# Substitutions at a nanobody interface with a bacterial rRNA methyltransferase

The target is ribosomal RNA small subunit methyltransferase G from Bacteria, shown here as a sequence that may be one domain of it.

Target sequence: MSYLYTWSYIRERYPKLEMYLEELLKARKIFNLSGARNRDEFIKLIEESLAPLLIIKDWGDKNILDVGSGAGFPGIPLAIAEEDANFYLIDLSQKRCAFLNLVKSKLCLNNVDVFCGDIKDLKNNPQFIEAFDMVLSRAVSDMDYLKPMVFPLLKRGGSIVVFGKEGQGHFIKPGLVLLKEEKSL

Starting nanobody (VHH) sequence: QVQLVESGGGLVQAGGSLRLSCAASRRDSSIYNMAWFRQAPGKEREFVAKILLVIGTTTYGDSVKGRFTISRDKGKNTVYLQMDSLKPEDTAVYYCAAQASDSISYSPADFDYWGQGTQVTVSS

This is the structural model for those sequences.
Amino acid sequence: MSYLYTWSYIRERYPKLEMYLEELLKARKIFNLSGARNRDEFIKLIEESLAPLLIIKDWGDKNILDVGSGAGFPGIPLAIAEEDANFYLIDLSQKRCAFLNLVKSKLCLNNVDVFCGDIKDLKNNPQFIEAFDMVLSRAVSDMDYLKPMVFPLLKRGGSIVVFGKEGQGHFIKPGLVLLKEEKSL
Amino acid sequence: QVQLVESGGGLVQAGGSLRLSCAASRRDSSIYNMAWFRQAPGKEREFVAKILLVIGTTTYGDSVKGRFTISRDKGKNTVYLQMDSLKPEDTAVYYCAAQASDSISYSPADFDYWGQGTQVTVSS
């Protein structure tokens, strides 16, 4: 089965993705924000960021935490696609967080907040305890490592979704598998 | 510059309710968090409630927990404070405050913008 979220399909459906791609290309010249080096590699990252839409059907009113957002993958493409869901993007790098804030401002992404800091600081704030319906991460692909870090932040019945290359999980396409675990009620 | 404008203050009898509103100017999309503080005459400014504008989670000062509810109008830098079961000791000037960066602090020193305040008076 062909992967649905190809660039030709998603650029027409989600016009802000093209604005995001332009900001990525500008920033790559200045900051070296990610491993991606050219337009086609950024497009691939944008396409793959939308993969959770294939396995998760109800996004409205959900609070989503993106751990290690980096240049915004997967959080920014998903926030563009799911305007009614709320996205909280966390990264340790001041440079990457500055880029994320620029994207939020330029694209008027009112469903995005950025936290520049350590995930451990969120666990010390009652405002974030059991605050999220879903945790996403492309940067941290090891579920056993991620799970204890984020479990206190996750609502009961909430889920963790990580981007993997292979293994058990939801097969999306060659080189992309989504691993999903749920927090018990 | 961000400007915060409070409204809804007034005089109310003990046991009554009042709803405060605070709107931020729409010139600065960098507002992440909004909060209410209050100050009674001769006392230090006291934290009342805080809300994250995007994810909507809240926290409350111990003296108001269970009686006050902070809420926001998603997508508009506007917050509300619903005050129920009001007591004479809730009498104060109520200030709206905002954080321009995403901070987890409740300290007044960590809030970047402040309104002029609105008076709430609870009579016995």
């Amino acid at each position: 089965m062909s992967y649905l979220y190809t660039w030709s399909y998603i650029r027409e459906r989600y016009p802000k993705l093209e604005m995001y791609l332009e900001e990525l290309l500008k920033a790559r010249k200045i900051f070296n924000l990610s491993g991606a080096r050219n337009r086609d590699e950024f497009i691939k990252l944008i396409e793959e960021s939308l993969a959770p839409l294939l396995i998760i059907k109800d996004w409205g009113d959900k609070n989503i935490l993106d751990v290690g957002s980096g240049a915004g993958f997967p959080g920014i493409p998903l926030a563009i696609a799911e305007e009614d869901a709320n996205f909280y993007l966390i990264d340790l790098s001041q440079k990457r967080c500055a880029f994320l804030n620029l994207v939020k401002s330029k694209l008027c992404l009112n469903n995005v907040d950025v936290f520049c800091g350590d995930i451990k600081d969120l666990k010390n704030n009652p405002q974030f305890i059991e605050a999220f319906d879903m945790v996403l991460s492309r940067a941290v692909s090891d579920m056993d490592y991620l799970k204890p870090m984020v479990f206190p932040l996750l609502k009961r019945g909430g889920s963790i979704v990580v981007f993997g290359k292979e293994g058990q999980g939801h097969f999306i396409k060659p080189g992309l598998v989504l691993l999903k675990e749920e927090k018990s009620l | 510059q961000v400007q915060l404008v409070e409204s809804g203050g007034g005089l109310v009898q003990a046991g009554g309710s009042l709803r405060l509103s605070c709107a931020a100017s729409r010139r600065d999309s960098s507002i992440y968090n909004m909060a209410w503080f209050r100050q009674a005459p001769g006392k230090e400014r006291e934290f009342v409630a805080k809300i994250l504008l995007v994810i909507g989670t809240t926290t409350y000062g111990d003296s108001v927990k269970g009686r006050f509810t902070i809420s926001r109008d998603k997508g508009k830098n506007t917050v509300y404070l619903q005050m129920d079961s009001l007591k004479p000791e809730d009498t104060a000037v109520y200030y709206c405050a905002a954080q321009a960066s995403d901070s987890i602090s409740y300290s007044p020193a960590d809030f970047d913008y402040w309104g002029q305040g609105t008076q709430v008076t609870v009579s016995s």

Structures and outcomes alike in this chapter are computed, not measured in an experiment; residues are numbered sequentially along each chain shown.

## 1. Mutant A109E

The first mutant carries one substitution in CDR3, A109E, and scores level with the starting design, which remains the running best. Binder Ala109 has no lasting contact with the target, and neither does the glutamate that replaces it. The added negative charge probably matters little because it sits away from the interface.

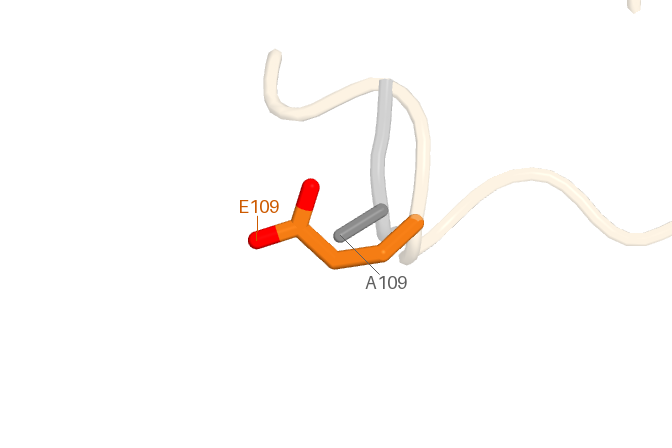
Close-up of A109E, with the old side chain in gray and the new one in orange; no target residue is close enough to be drawn. Here and below, any dashes link polar atoms that lie close in one sampled model; the description keeps to bonds found in a majority of the models.

## 2. Mutant I55F, I104Y

This mutant combines I55F in CDR2 with I104Y in CDR3, and it scores far below the running best, which stays unchanged. In the running best, the backbone of binder Ile55 hydrogen-bonds to target Asn63, while its side chain rests against Asn63, Phe128 and Phe132. Binder Ile104 touches target Asp121, Asn125 and Phe128. The model finds no reliable placement for the mutant, so its new contacts cannot be read. Two larger aromatic side chains may be too bulky here, but the pair does not show which one does the harm.

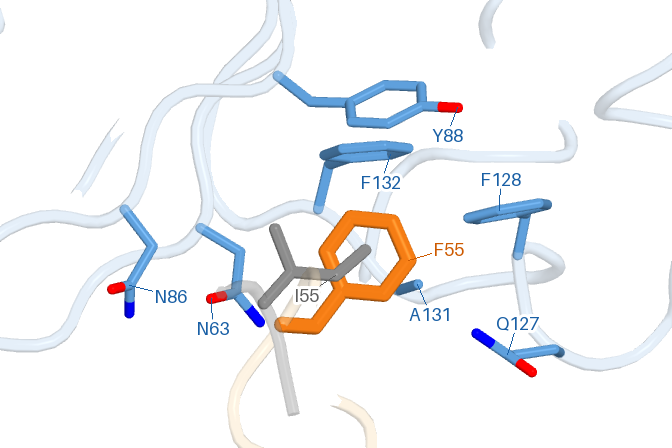
Close-up of I55F beside target residues Asn63, Tyr88, Phe128 and Phe132.

## 3. Mutant I55H, I104Q

The same two positions change again, this time to I55H and I104Q. Computed binding goes down steeply, and neither substitution is kept. As before, the prediction does not settle on a dependable arrangement. Both replacements are polar where isoleucine offers a nonpolar surface to target phenylalanines, which plausibly costs hydrophobic contact. The separate contributions remain unknown.

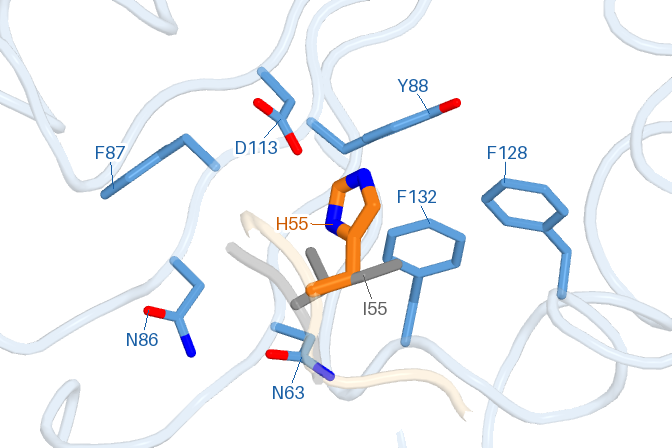
Close-up of I55H, laid onto the earlier design's pose, near target residues Asn63, Tyr88, Phe128 and Phe132.

## 4. Mutant D102N, D110G

Two CDR3 substitutions, D102N and D110G, are predicted to stabilize the complex by a large margin. Both are carried forward in a new running best.

Binder Asp102 hydrogen-bonds to target Tyr88 and touches Phe115. Asn102 keeps the bond to Tyr88, lies against Tyr88 and Val114, and adds a side-chain hydrogen bond to the backbone of Val114. Binder Tyr106 also gains contact with target Asn125. Position 110 has no lasting contact before or after. A neutral amide may suit this spot better than a negative charge, given that target Asp113 is close by. The contacts point towards position 102, but the two substitutions are not tested apart.

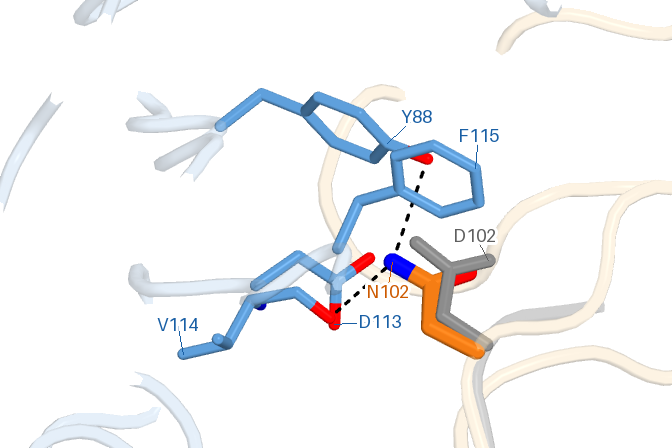
Close-up of D102N with target residues Tyr88, Asp113, Val114 and Phe115.

## 5. Mutant Y32W, N33S

In CDR1, Y32W and N33S are introduced together, and the mutant scores below the running best, so neither is retained. Binder Tyr32 starts with a hydrogen bond to target Asn101 and contacts with Lys104 and Asp113. Trp32 turns instead to target Tyr88 and Phe128. Asn33 only grazes Asp113, and Ser33 has no lasting contact.

Elsewhere, binder Asn102 loses its hydrogen bonds to Tyr88 and the Val114 backbone, though it gains contact with Phe115. The lost polar bonds probably outweigh the new aromatic contacts, but the effects of the two substitutions cannot be separated.

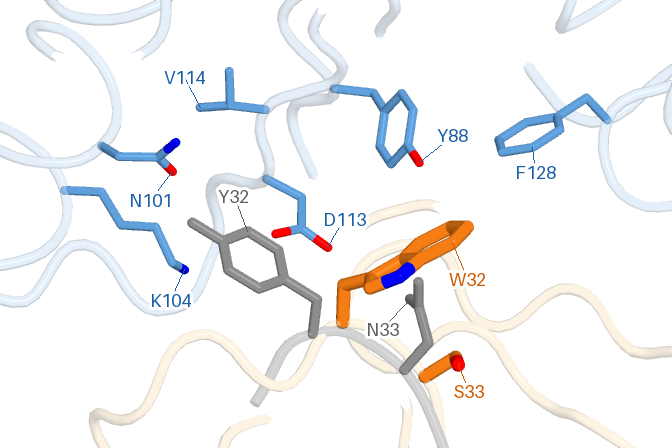
Close-up of Y32W and N33S with target residues Tyr88, Asn101, Asp113 and Phe128.

## 6. Mutant T57I, I104F

T57I in CDR2 joins I104F in CDR3, and computed binding is essentially unchanged; the running best stays in place. Binder Thr57 bonds to target Gln127 through both its backbone and its side chain. Ile57 loses both bonds but touches Gln127, Phe128 and Ala131. Phe104 keeps the contacts of Ile104 with Phe115 and Asp121 and adds Leu122 and Phe128.

Some contacts made by binder Lys50, Leu52 and Asn102 disappear. Added nonpolar contact may offset the lost hydrogen bonds, although the pair could also hide opposing individual effects.

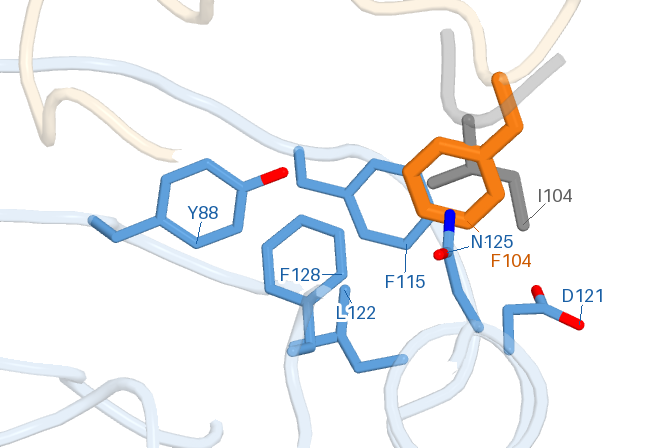
Close-up of I104F with target residues Phe115, Asp121, Leu122 and Phe128.

## 7. Mutant L53A

The single CDR2 substitution L53A scores above the running best and takes its place, so the design carried forward now contains D102N, D110G and L53A. Binder Leu53 has no lasting target contact, while Ala53 just reaches target Asp113. Binder Asn102 also gains contact with Asp113, yet Tyr32 loses its hydrogen bond to Asn101 and its contact with Asp113.

Trimming a nonpolar side chain that the interface does not use may be favorable, but these mixed contact changes do not fully explain the gain.

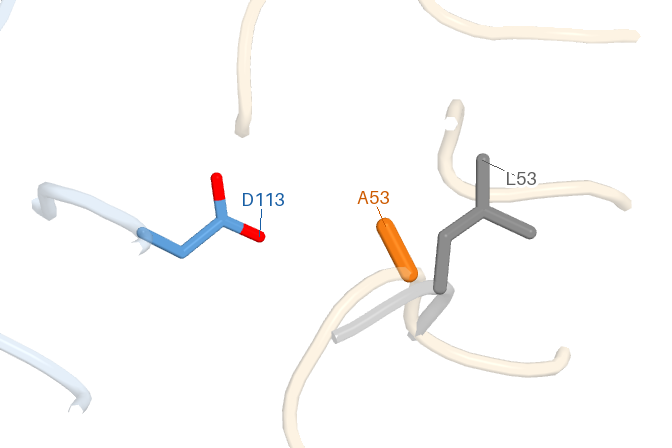
Close-up of L53A with target residue Asp113.

## 8. Mutant N102S

Here N102S changes the CDR3 asparagine to serine, and it is predicted to destabilize the complex severely. The running best keeps Asn102. That residue bonds to target Tyr88 and to the backbone of Val114, and lies against Tyr88 and Asp113. Ser102 makes only slight contact with Val114 and Phe115.

New hydrogen bonds form elsewhere, from binder Ser101 to Asp113 and from Tyr106 to the backbone of Gln127, but they do not rescue the score. Serine is neutral too, so the likely problem is its shorter side chain, which lacks the amide.

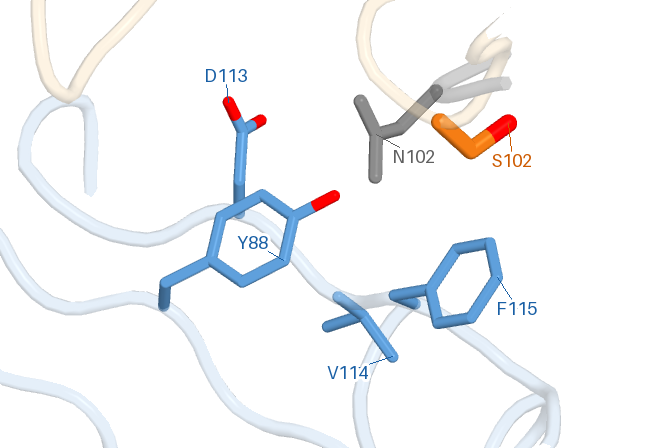
Close-up of N102S with target residues Tyr88, Asp113, Val114 and Phe115.

## 9. Mutant L52M

L52M exchanges one nonpolar CDR2 side chain for another, and the mutant performs on a par with the running best, which is left as it is. Binder Leu52 sits against target Gln127 and Phe128; Met52 keeps both contacts and adds Tyr88. Tyr106 also gains contact with Gln127, while the backbone of Thr57 loses its hydrogen bond to the same residue. Methionine is nonpolar and similar in size to leucine, which probably explains why it is tolerated.

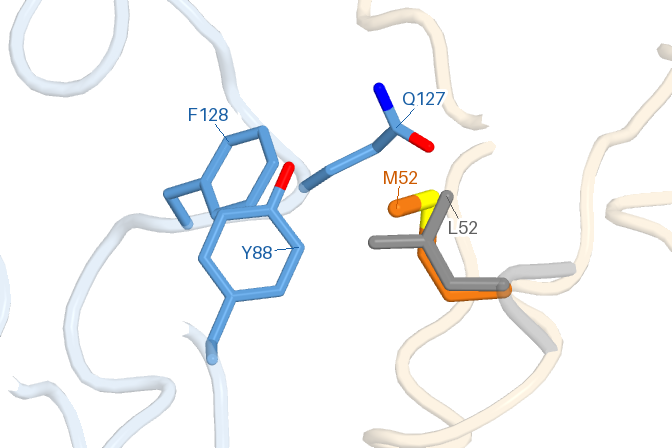
Close-up of L52M with target residues Tyr88, Gln127 and Phe128.

## 10. Mutant K50R, L52Y

With K50R and L52Y combined in CDR2, computed binding drops drastically, and both are set aside. In the running best, the backbone of binder Lys50 hydrogen-bonds to target Gln127 and its side chain touches the same residue, next to the contacts of Leu52 with Gln127 and Phe128. No trustworthy pose emerges for the mutant. K50R preserves the positive charge, so the bulkier tyrosine is the more obvious suspect, though this pair alone cannot settle it.

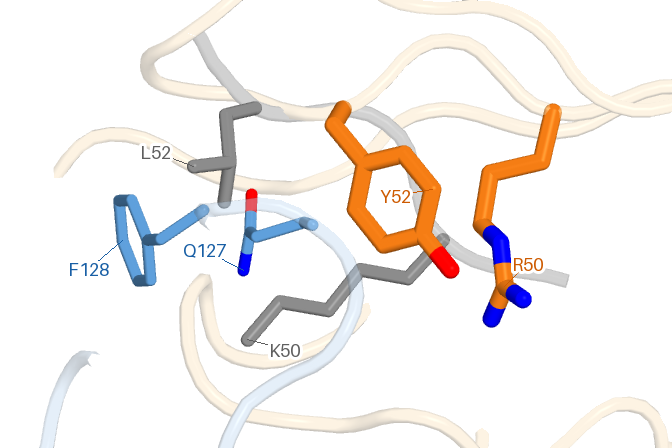
Close-up of L52Y and K50R with target residues Gln127 and Phe128.

## 11. Mutant L52V

L52V shortens the same CDR2 side chain and scores below the running best, which keeps Leu52. Binder Val52 still touches target Gln127 but no longer reaches Phe128. The smaller side chain probably gives up useful nonpolar contact with that phenylalanine.

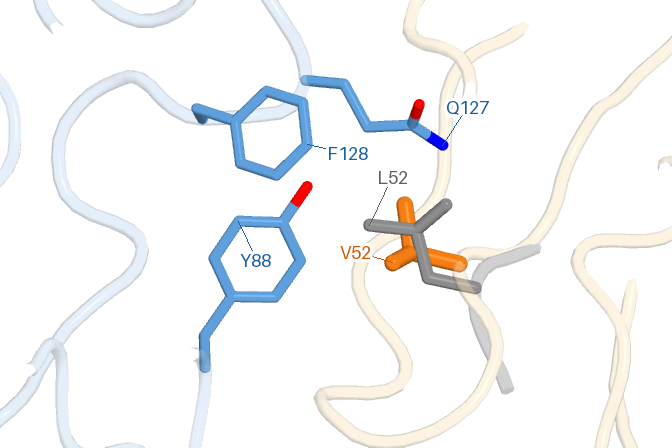
Close-up of L52V with target residues Tyr88, Gln127 and Phe128.

## 12. Mutant L52Y

Tested alone, L52Y is predicted to destabilize the complex greatly, and Leu52 stays. Once more the model offers no dependable pose, so the contacts of Tyr52 with the target are unknown. The result shows that this substitution is damaging without K50R beside it. Its larger aromatic ring may not fit where leucine meets target Gln127 and Phe128.

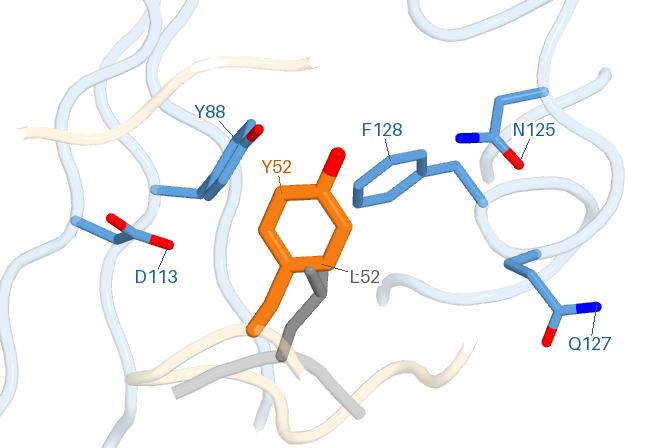
Close-up of L52Y with target residues Asp113, Asn125, Gln127 and Phe128.

## 13. Mutant Y106L

Y106L removes a CDR3 aromatic ring and hydroxyl, and the mutant scores about the same as the running best, which does not change. Binder Tyr106 hydrogen-bonds to target Asn125 and touches it; Leu106 rests on Gln127 instead.

Nearby, the backbone bonds of Lys50 and Thr57 to Gln127 are lost, while the Lys50 side chain and the Ile104 backbone form new ones to that residue. Thr59 also gains contact with Pro126. These exchanges may roughly cancel out.

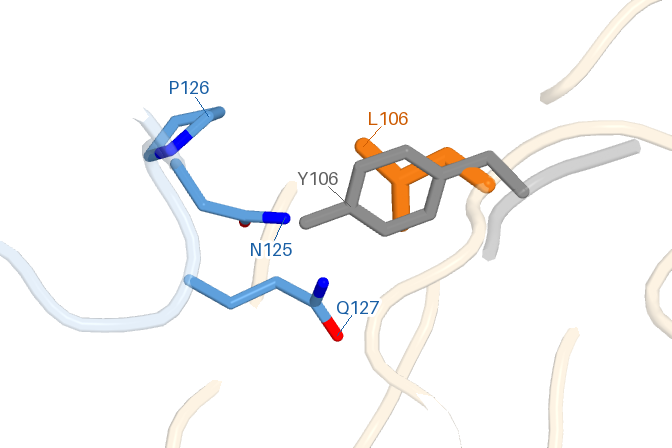
Close-up of Y106L with target residues Asn125, Pro126 and Gln127.

## 14. Mutant N33I, T58L

N33I in CDR1 and T58L in CDR2 together put the mutant far below the running best, and neither is adopted. The original side chains make only marginal contacts, binder Asn33 with target Asp113 and Thr58 with Gln127. The mutant's pose is too uncertain to interpret. Both substitutions replace a polar side chain with a nonpolar one beside polar target residues, a plausible mismatch, but the contacts do not explain so large a loss or assign it to either position.

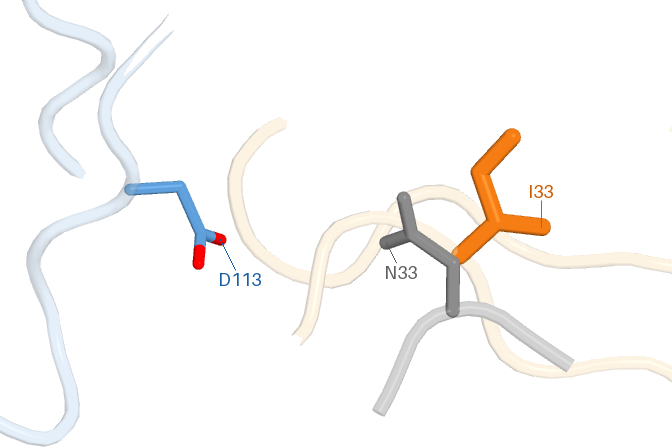
Close-up of N33I with target residue Asp113.

## 15. Mutant T59A

T59A trims a CDR2 side chain and leaves computed binding nearly unmoved, so the running best stands. Binder Thr59 touches target Gln127, and Ala59 does the same. The hydroxyl makes no recorded hydrogen bond to the target, which probably explains why it can be spared.

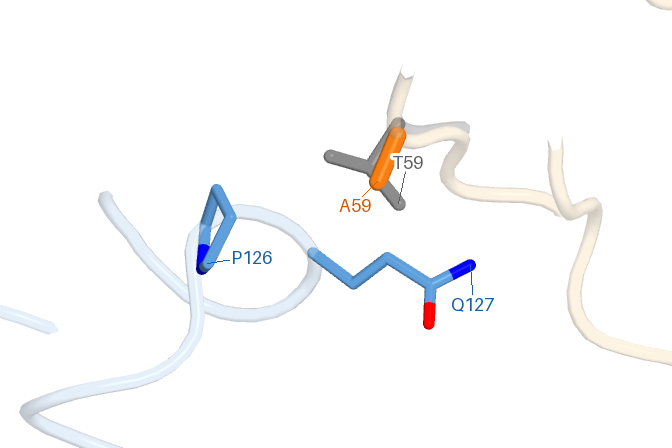
Close-up of T59A with target residues Pro126 and Gln127.

## 16. Mutant I55Y

I55Y, a lone CDR2 substitution, scores far below the running best, which retains Ile55. The backbone of that residue hydrogen-bonds to target Asn63, and its side chain lies among Asn63, Tyr88, Phe128 and Phe132. The tyrosine mutant has no reliable pose. Tyrosine is larger than isoleucine and brings a polar hydroxyl, and either feature could be unwelcome in these surroundings.

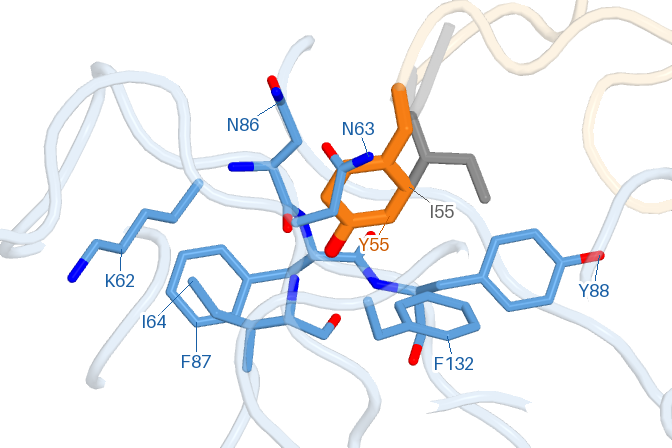
Close-up of I55Y, laid onto the earlier design's pose, near target residues Asn63, Asn86, Tyr88 and Phe132.

## Final design and lessons

The overall best is the design carrying D102N, D110G and L53A, predicted to bind far better than the starting nanobody.

Final nanobody sequence: QVQLVESGGGLVQAGGSLRLSCAASRRDSSIYNMAWFRQAPGKEREFVAKILAVIGTTTYGDSVKGRFTISRDKGKNTVYLQMDSLKPEDTAVYYCAAQASNSISYSPAGFDYWGQGTQVTVSS

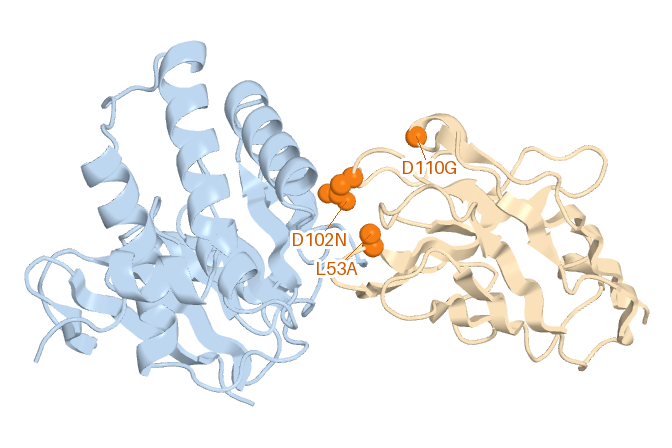
The whole final complex, with the target in pale blue, the binder in pale orange, and the side chains that differ from the start as orange spheres.

The predictions favor a binder that presents compact nonpolar side chains from CDR2 and a neutral amide from CDR3. At position 52, leucine or methionine suits target Gln127 and Phe128, valine is too short, and tyrosine is strongly disfavored. At position 55, isoleucine is best kept: tyrosine fails alone, while phenylalanine and histidine fail only in pairs that also alter position 104.

Position 102 favors asparagine, which can bond to target Tyr88 and the Val114 backbone. Serine loses both bonds and scores far lower. Aspartate belongs to the weaker starting design, though its replacement is tested only alongside D110G.

Other positions give more room. Alanine is favored at 53 and tolerated at 59, and leucine can stand in for Tyr106. Position 104 appears to accept phenylalanine, but only as seen together with T57I. In CDR1, the predictions advise caution about replacing Tyr32 and Asn33, since both pairs tested there score lower, without showing which substitution is responsible.